The target is the C-terminal-domain-containing Activator of Hsp90 ATPase homologue 1/2-like protein of a Thermoplasmata archaeon: MEVITIVQEIELAGSPSTVYEAYMDGAQHAEFTGMPAESDPREGGKMMAGGGYIHGTYTELVPGKRIVQTWHAADFPEGQDSRLELELEPTGTGTLLRMTHSGVPEDIRDEIDEGWKRHYWNLLARYLAGDVGN

The starting binder is a nanobody: QVQLQESGGGLVQPGGSLRLSCAASGFTLSTYSMRWYRQAPGEEREFVAFIYRKSGYTNYADSVKGRFTISRDNGKNTLYLQMNSLKPEDTAVYFCVAGDGFGPLSWGQGTQVTVSS

A model of the two together, with the target as the first chain:
């Protein structure tokens, strides 16, 4: 099956450390996505999200700056993992998150691309804006 | 709005089989990737099976691999779950789910499956 790379960027409220923790902490991850999640936030540690629909292993972690993991959803062919890379950079008013998701099966490209916005980045933005503004 | 109606649940003995159906209305089934989830009493909903909207690729939770088969008939606008070699731990309400690549967007009402002597 052919694979492609998806790149997305979003500006988020809060510091890079705040954004990093929201993703990496299982309880926060579950809160902003609205689905069960678990996270062992260390290199070699495992994560689960979407109530078991998504799983992965962290391969590179630089606190407040960079998260790299394998990433597999039930949509993917069995034994086909992808690579998710999140890079966090401060801006004057918050954090720029750049996502690079490589190894995505081409057949489901649009679902994955839209799904990141719908289930992750738009929800994370609301979570952090409410958390910051409250 | 998508509407999903499950049927085919019931009481069955361990080792038995059931076939669940999910009739879709208000949309064309092939527009969405389709899923089955289940929920046992006091537990969170868990993923069971997935079928891609375009290619027909399927995936399953480890607990059901080799026993359950997801399929669809786009001409009848209907999703199926064939459940074989049923075990007491398969007892749950089963939900038909339309969704995108990250999970559910629309849920059916559910159908009860009970596996008991």
């Amino acid at each position: 099956m052919e694979v492609i790379t998806i790149v997305q960027e979003i500006e988020l409220a809060g510091s890079p450390s705040t954004v990093y923790e929201a993703y990496m902490d299982g309880a926060q991850h579950a809160e902003f996505t609205g689905m069960p999640a678990e996270s062992d936030p260390r290199e070699g540690g495992k994560m689960m999200a979407g109530g078991g629909y998504i799983h992965g292993t962290y391969t590179e972690l630089v606190p407040g700056k960079r998260i790299v993991q394998t990433w597999h959803a039930a949509d993917f062919p069995e034994g086909q993992d992808s690579r998710l890379e999140l890079e966090l950079e401060p801006t004057g008013t918050g954090t720029l998150l750049r996502m690079t998701h490589s190894g995505v099966p081409e057949d489901i490209r649009d679902e994955i691309d839209e799904g990141w916005k719908r289930h992750y980045w738009n929800l994370l933005a609301r979570y952090l804006a409410g958390d910051v503004g409250n | 709005q998508v509407q999903l109606q499950e049927s085919g649940g019931g009481l069955v003995q361990p080792g038995g089989s059931l076939r669940l159906s999910c009739a879709a209305s208000g949309f064309t089934l092939s527009t969405y990737s389709m899923r089955w989830y289940r929920q046992a009493p006091g537990e969170e909903r868990e993923f069971v099976a997935f079928i891609y909207r375009k290619s027909g690729y399927t995936n399953y939770a480890d607990s059901v691999k080799g026993r359950f088969t997801i399929s669809r008939d786009n001409g009848k606008n209907t999703l199926y779950l064939q459940m074989n070699s049923l075990k007491p731990e398969d007892t749950a309400v089963y939900f038909c789910v339309a969704g995108d690549g990250f999970g559910p967007l629309s849920w059916g009402q559910g159908t009860q499956v009970t596996v008991s002597s």

The site combines a helical face, carrying target Glu111, Arg118 and His119, with strand residues Tyr53 and Trp71 and an acidic loop around Asp75. Numbering runs sequentially along each chain rather than by an antibody scheme. All structures here, and the effect of every mutation, are computed rather than measured.

## Tryptophan at 35

The first candidate changes arginine 35 to tryptophan in the binder's CDR1. Arg35 forms a salt bridge with target Asp75 and lies against Tyr53, hydrogen-bonding to it. Is the prediction a stronger binder, a weaker binder, or no change?

A weaker binder, with no reliable placement on the target. A bulky ring may fit poorly here, and it cannot replace the salt bridge.

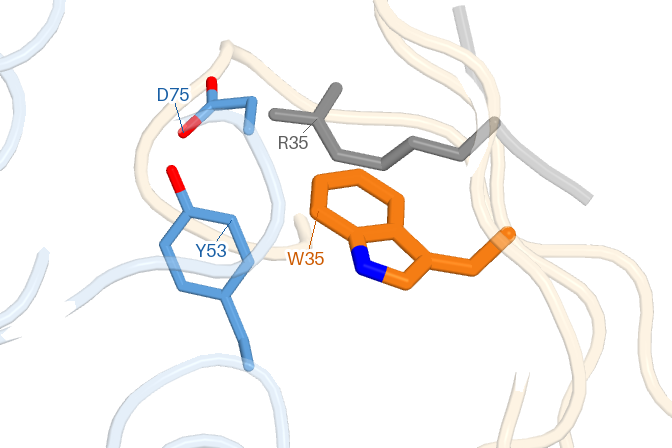
Arginine 35 to tryptophan, with the old side chain gray, the new one orange, and target Tyr53 and Asp75 blue. Dashes in these pictures mark polar contacts in a single prediction; the text follows the consensus of the predictions, so the two can differ.

## Positions 33 and 100

Next come serine 33 to methionine in CDR1 and aspartate 100 to glycine in CDR3. Ser33 hydrogen-bonds to target Glu111, while Asp100 pairs with target Arg118 and hydrogen-bonds to His119. Does predicted binding go down?

Yes, and the pose becomes uncertain. Losing the carboxylate is a plausible cause, though methionine could also contribute.

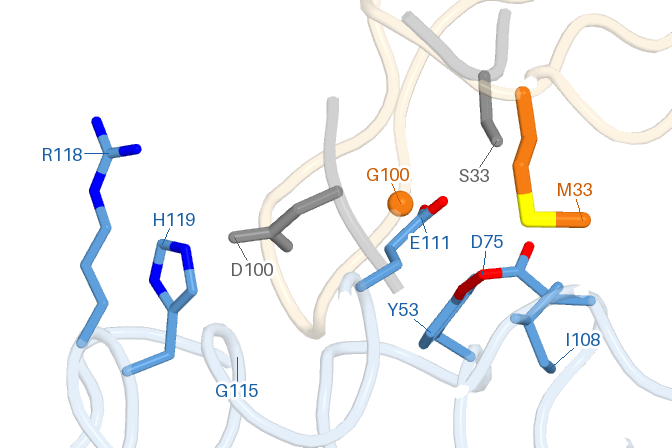
Aspartate 100 to glycine and serine 33 to methionine, with target Glu111, Arg118 and His119.

## Tyrosine at 33

Now take serine 33 to tyrosine alone, again replacing a hydrogen-bond partner of target Glu111. Is complex formation predicted to be favoured or disfavoured?

Disfavoured, with no dependable pose. Both candidates that enlarge this side chain fare worse, suggesting limited room.

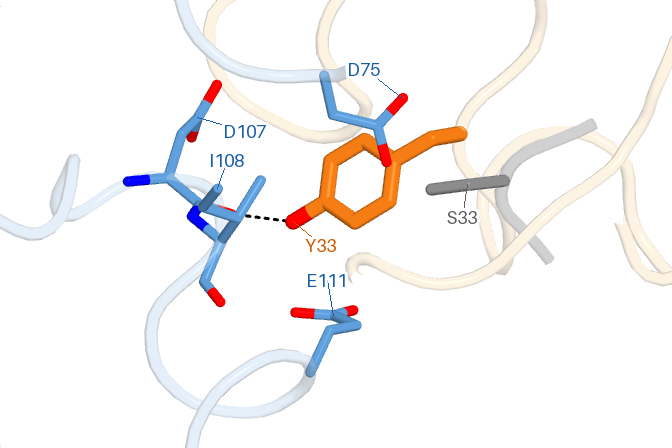
Serine 33 to tyrosine, with target Asp75, Asp107, Ile108 and Glu111.

## Positions 52 and 105

This candidate combines tyrosine 52 to leucine in CDR2 with leucine 105 to glutamate in CDR3. Tyr52 hydrogen-bonds to the target backbone at Asp75 and Phe76 and touches Ile108; Leu105 only grazes target Arg118 and His119. Would you keep it or drop it?

Drop it; predicted binding suffers, and the starting sequence remains the working design. The pose is unclear. Leucine cannot make tyrosine's side-chain hydrogen bonds, but either mutation could be responsible.

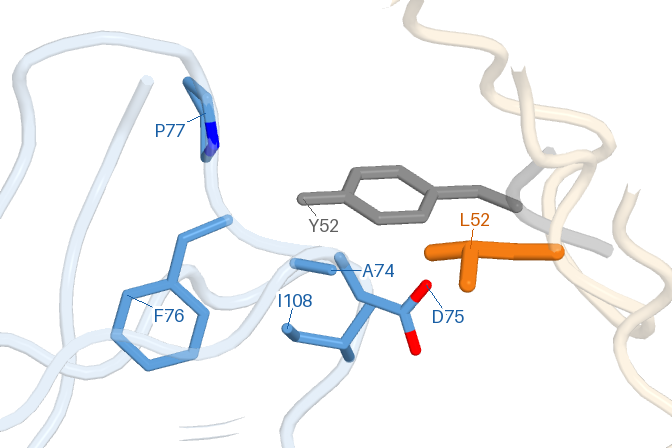
Tyrosine 52 to leucine, with target Asp75, Phe76 and Ile108.

## Asparagine at 102

Consider phenylalanine 102 to asparagine in CDR3. The ring nestles among target Ile54, Trp71, Ile112, Gly115, Trp116, His119 and Tyr120. Which bin does this go in: stronger, weaker, or unchanged?

Stronger, by prediction, and it becomes the working design. Asn102 touches only Trp71 and Gly115, and binder Ser33 loses its bond to Glu111. However, framework Tyr37 gains contact with target Met35 and a hydrogen bond to the Gly50 backbone, while framework Phe47 bonds backbone to backbone with target Gly51. The local contacts do not explain the gain; a shift that engages the framework might.

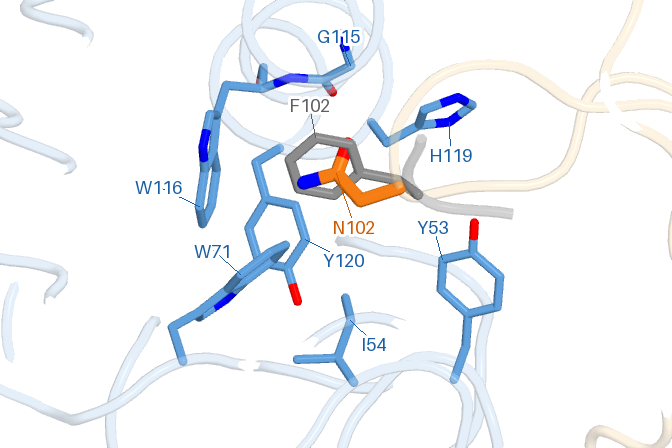
Phenylalanine 102 to asparagine, with target Ile54, Trp71, Gly115, Trp116, His119 and Tyr120.

## Positions 59 and 105

Here we have asparagine 59 to serine in CDR2 and leucine 105 to arginine. Asn59 hydrogen-bonds to the target's Ala74 backbone, and Leu105 now rests against target Arg118. Does modelled binding fall?

Yes, sharply, leaving no trustworthy pose. Serine may be too short for the bond, or arginine may repel Arg118.

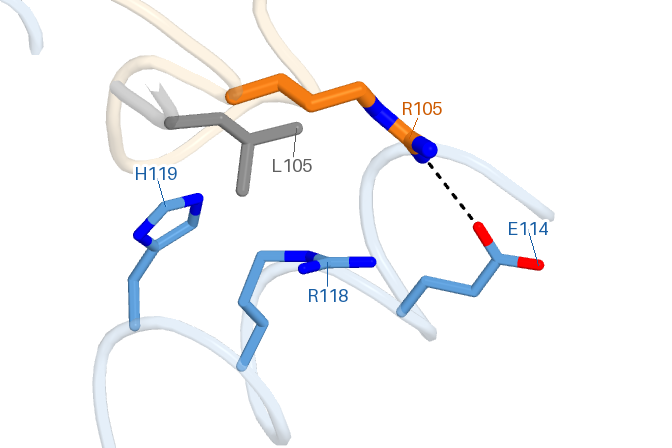
Leucine 105 to arginine, with target Glu114, Arg118 and His119.

## Leucine at 52

Tyrosine 52 to leucine now comes alone. In the working design, Tyr52 hydrogen-bonds to the target's Asp107 backbone and leans on Ile108. Does the mutation favour or disfavour the complex?

It strongly disfavours the predicted complex, whose arrangement becomes uncertain. This position probably needs a polar group with some reach, which leucine lacks.

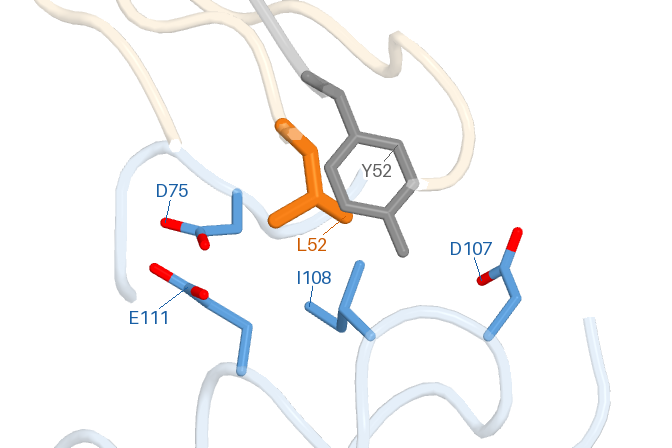
Tyrosine 52 to leucine, with target Asp75, Asp107, Ile108 and Glu111.

## Isoleucine at 35

The next mutation is arginine 35 to isoleucine. Arg35 still touches and hydrogen-bonds to target Tyr53, but no longer pairs with Asp75. Keep or drop?

Keep it; predicted binding improves, and Ile35 joins Asn102 in the working design. Isoleucine stays against Tyr53. Binder Tyr57 moves its hydrogen bond from the backbone of target Phe76 to that of Asp75, and binder Gly101 loses its bond to Tyr53. With the salt bridge already gone, a compact hydrophobic group may suit the neighbouring ring better than a charge does.

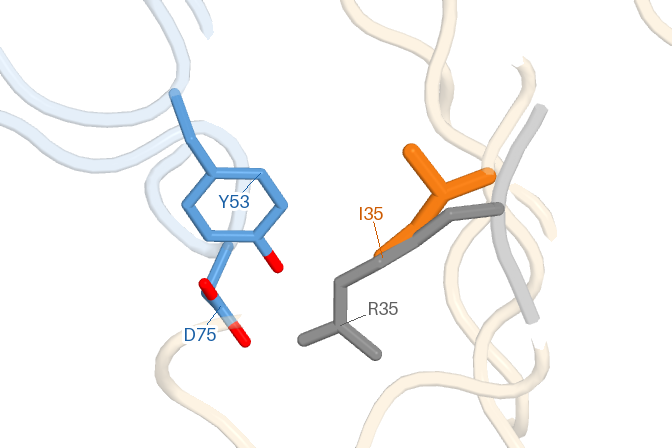
Arginine 35 to isoleucine, with target Tyr53 and Asp75.

## Methionine at 101

Try glycine 101 to methionine in CDR3, where glycine only brushes target Asp75, Glu111 and Ile112. Stronger binder, weaker binder, or no change?

A far weaker binder is predicted, without a settled pose. Sparse contacts need not mean spare room, and the loop may depend on glycine's flexibility.

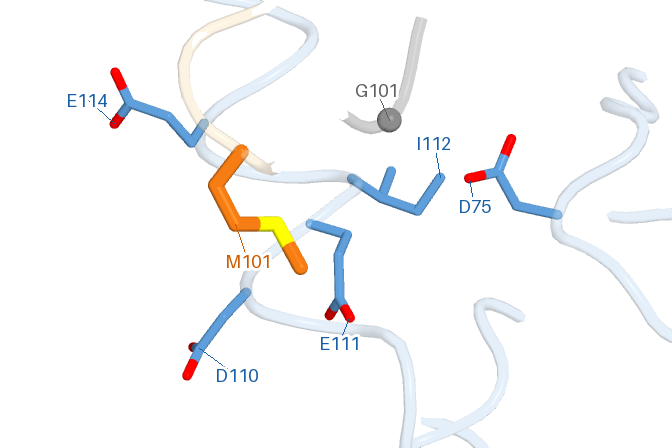
Glycine 101 to methionine, overlaid on the earlier pose with target Asp75, Glu111 and Ile112.

## Positions 35 and 100

This candidate pairs isoleucine 35 to alanine with aspartate 100 to lysine. Ile35 contacts target Tyr53, and Asp100 engages target Arg118 and His119. Does computed binding go down?

Yes, a long way, and no reliable complex emerges. Lysine would put like charges together at Arg118, while alanine offers Tyr53 less surface; their effects cannot be separated.

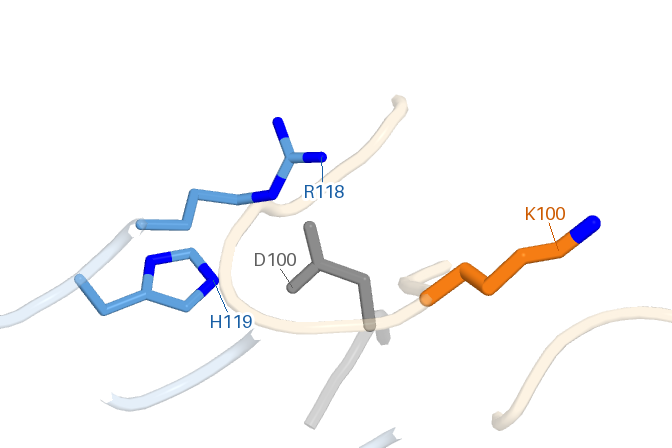
Aspartate 100 to lysine, overlaid on the earlier pose with target Arg118 and His119.

## Positions 35 and 101

Now come isoleucine 35 to leucine, beside target Tyr53, and glycine 101 to glutamate, at the edge of target Asp75, Glu111 and Ile112. Is complex formation favoured or disfavoured?

Heavily disfavoured in the prediction, with the placement unresolved. Glutamate may crowd the loop and repel its acidic neighbours, though leucine's share is unknown.

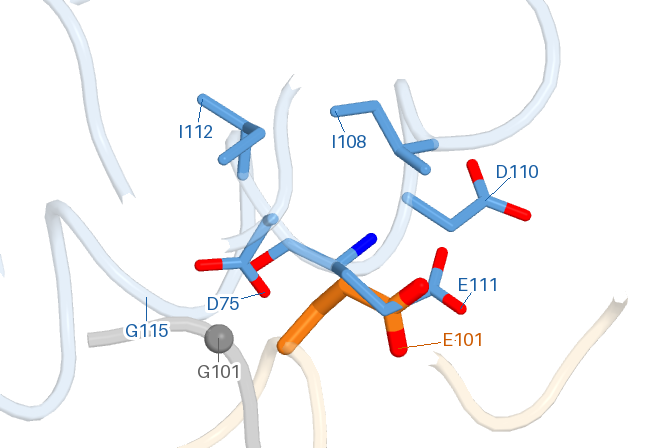
Glycine 101 to glutamate, overlaid on the earlier pose with target Asp75, Asp110, Glu111 and Ile112.

## Isoleucine at 50

Take phenylalanine 50 to isoleucine in CDR2. The ring lies against target Tyr53, Ala74 and Asp75. Would you keep this candidate?

Drop it; expected binding weakens. Ile50 touches the same residues, so those contacts do not explain the loss. Nearby rearrangement may matter: binder Tyr52 loses its bond to the target's Asp107 backbone, and binder Tyr57 shifts from Asp75 to Glu78.

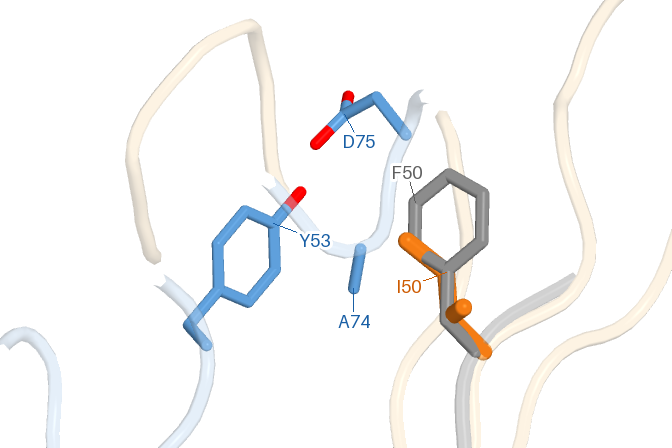
Phenylalanine 50 to isoleucine, with target Tyr53, Ala74 and Asp75.

## Serine at 103

Glycine 103 to serine alters a CDR3 residue whose backbone hydrogen-bonds to target His119. Would you sort it as stronger, weaker, or unchanged?

Much weaker, as modelled, and lacking a credible pose. Even a small side chain may disturb the backbone shape that supports this bond.

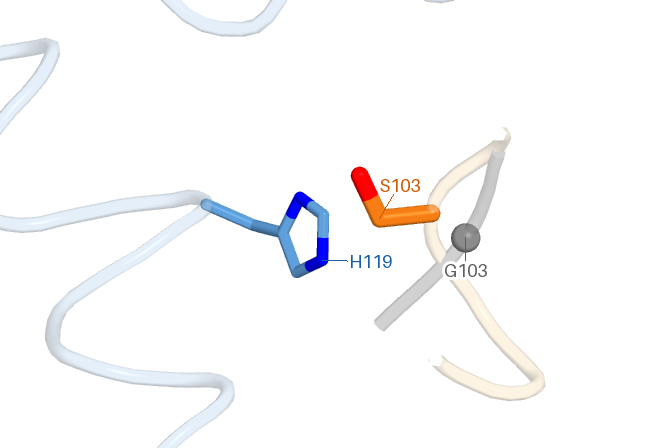
Glycine 103 to serine, overlaid on the earlier pose with target His119.

## Leucine at 50

Phenylalanine 50 to leucine again replaces the ring that meets target Tyr53, Ala74 and Asp75. Does predicted binding drop?

No, it stays about level, and the working design retains Phe50. Leu50 keeps Tyr53 and Ala74 but loses Asp75. Binder Tyr57 trades Asp75 for bonds to the target backbone at Phe76 and Glu78; binder Asn102 gains a bond to Gly115, and Asn59 loses one to Phe76. These exchanges may cancel, and leucine's shape may fit better than isoleucine's.

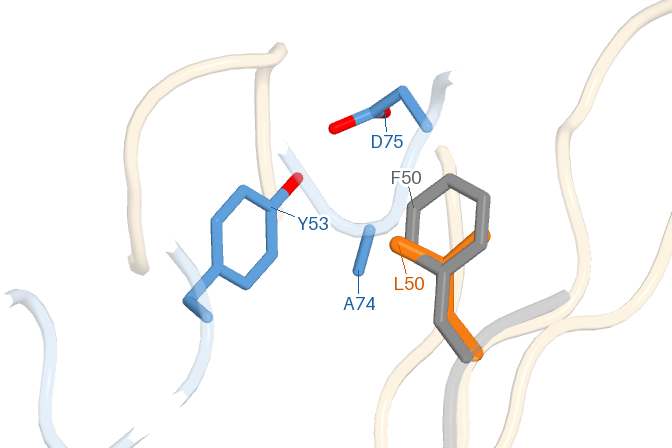
Phenylalanine 50 to leucine, with target Tyr53, Ala74 and Asp75.

## Positions 52 and 102

Consider tyrosine 52 to arginine with asparagine 102 to phenylalanine. Tyr52 bonds to the target's Asp107 backbone and touches Ile108, while Asn102 now contacts target Gly115 and His119. Is the complex favoured or disfavoured?

Strongly favoured in the prediction, and both mutations are kept. Arg52 retains Ile108 and makes a salt bridge and a backbone hydrogen bond with target Asp75. Phe102 settles among target Trp71, Ile112, Gly115, Trp116, His119 and Tyr120. Binder Gly101 regains its bond to Tyr53, and binder Tyr57 moves from Asp75 to Phe76 and Glu78.

Arg52 plausibly supplies the charge pairing that Arg35 originally provides. Neither mutation earns the credit alone, and since removing Phe102 helps earlier, the ring's value probably depends on its surroundings.

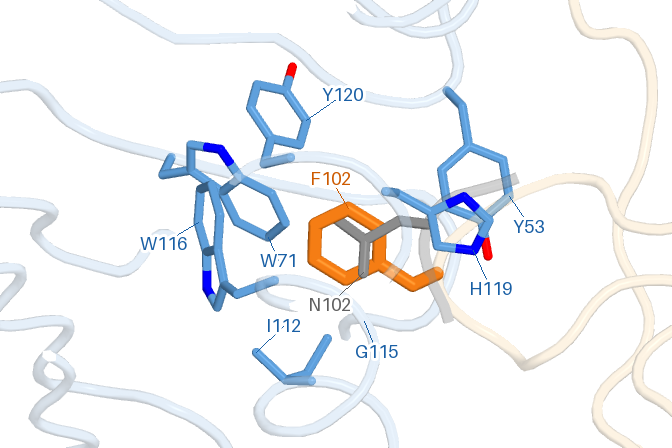
Asparagine 102 to phenylalanine, with target Trp71, Ile112, Trp116, His119 and Tyr120.

## What the target asks of a binder

That last candidate is the best overall, predicted to bind far better than the start. Its net mutations are arginine 35 to isoleucine and tyrosine 52 to arginine: QVQLQESGGGLVQPGGSLRLSCAASGFTLSTYSMIWYRQAPGEEREFVAFIRRKSGYTNYADSVKGRFTISRDNGKNTLYLQMNSLKPEDTAVYFCVAGDGFGPLSWGQGTQVTVSS

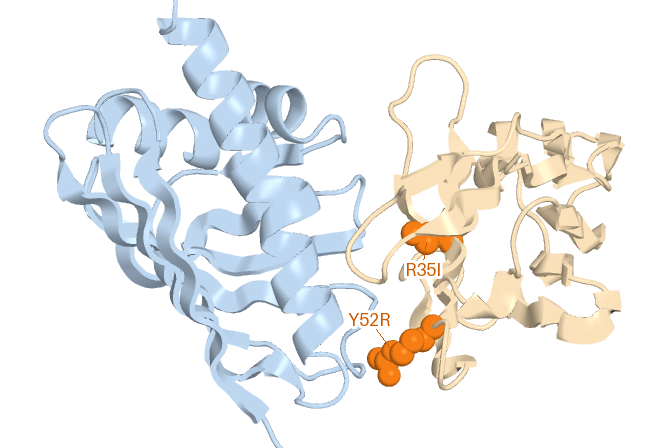
The whole final complex, with the target pale blue, the binder pale orange, and side chains that differ from the start as orange spheres.

The predictions favour compact, hydrophobic isoleucine at binder position 35 against target Tyr53, with phenylalanine or leucine at 50. They favour arginine at 52, facing target Asp75, in combination with phenylalanine at 102 in the aromatic pocket.

Around these, the modelled interface matches charges: binder Asp100, Arg53 and Lys65 meet target Arg118, Glu111 and Glu78, respectively. Binder Tyr57 and Asn59 bond to the acidic loop's backbone, while framework Tyr37 and Phe47 hold the target's glycine-rich loop.

The predictions argue against large side chains at 33, tryptophan at 35, isoleucine at 50, leucine at 52, and replacing the glycines at 101 and 103. They also discourage removing Asp100, shortening Asn59 or placing a charge at 105, although that evidence comes only from paired mutations.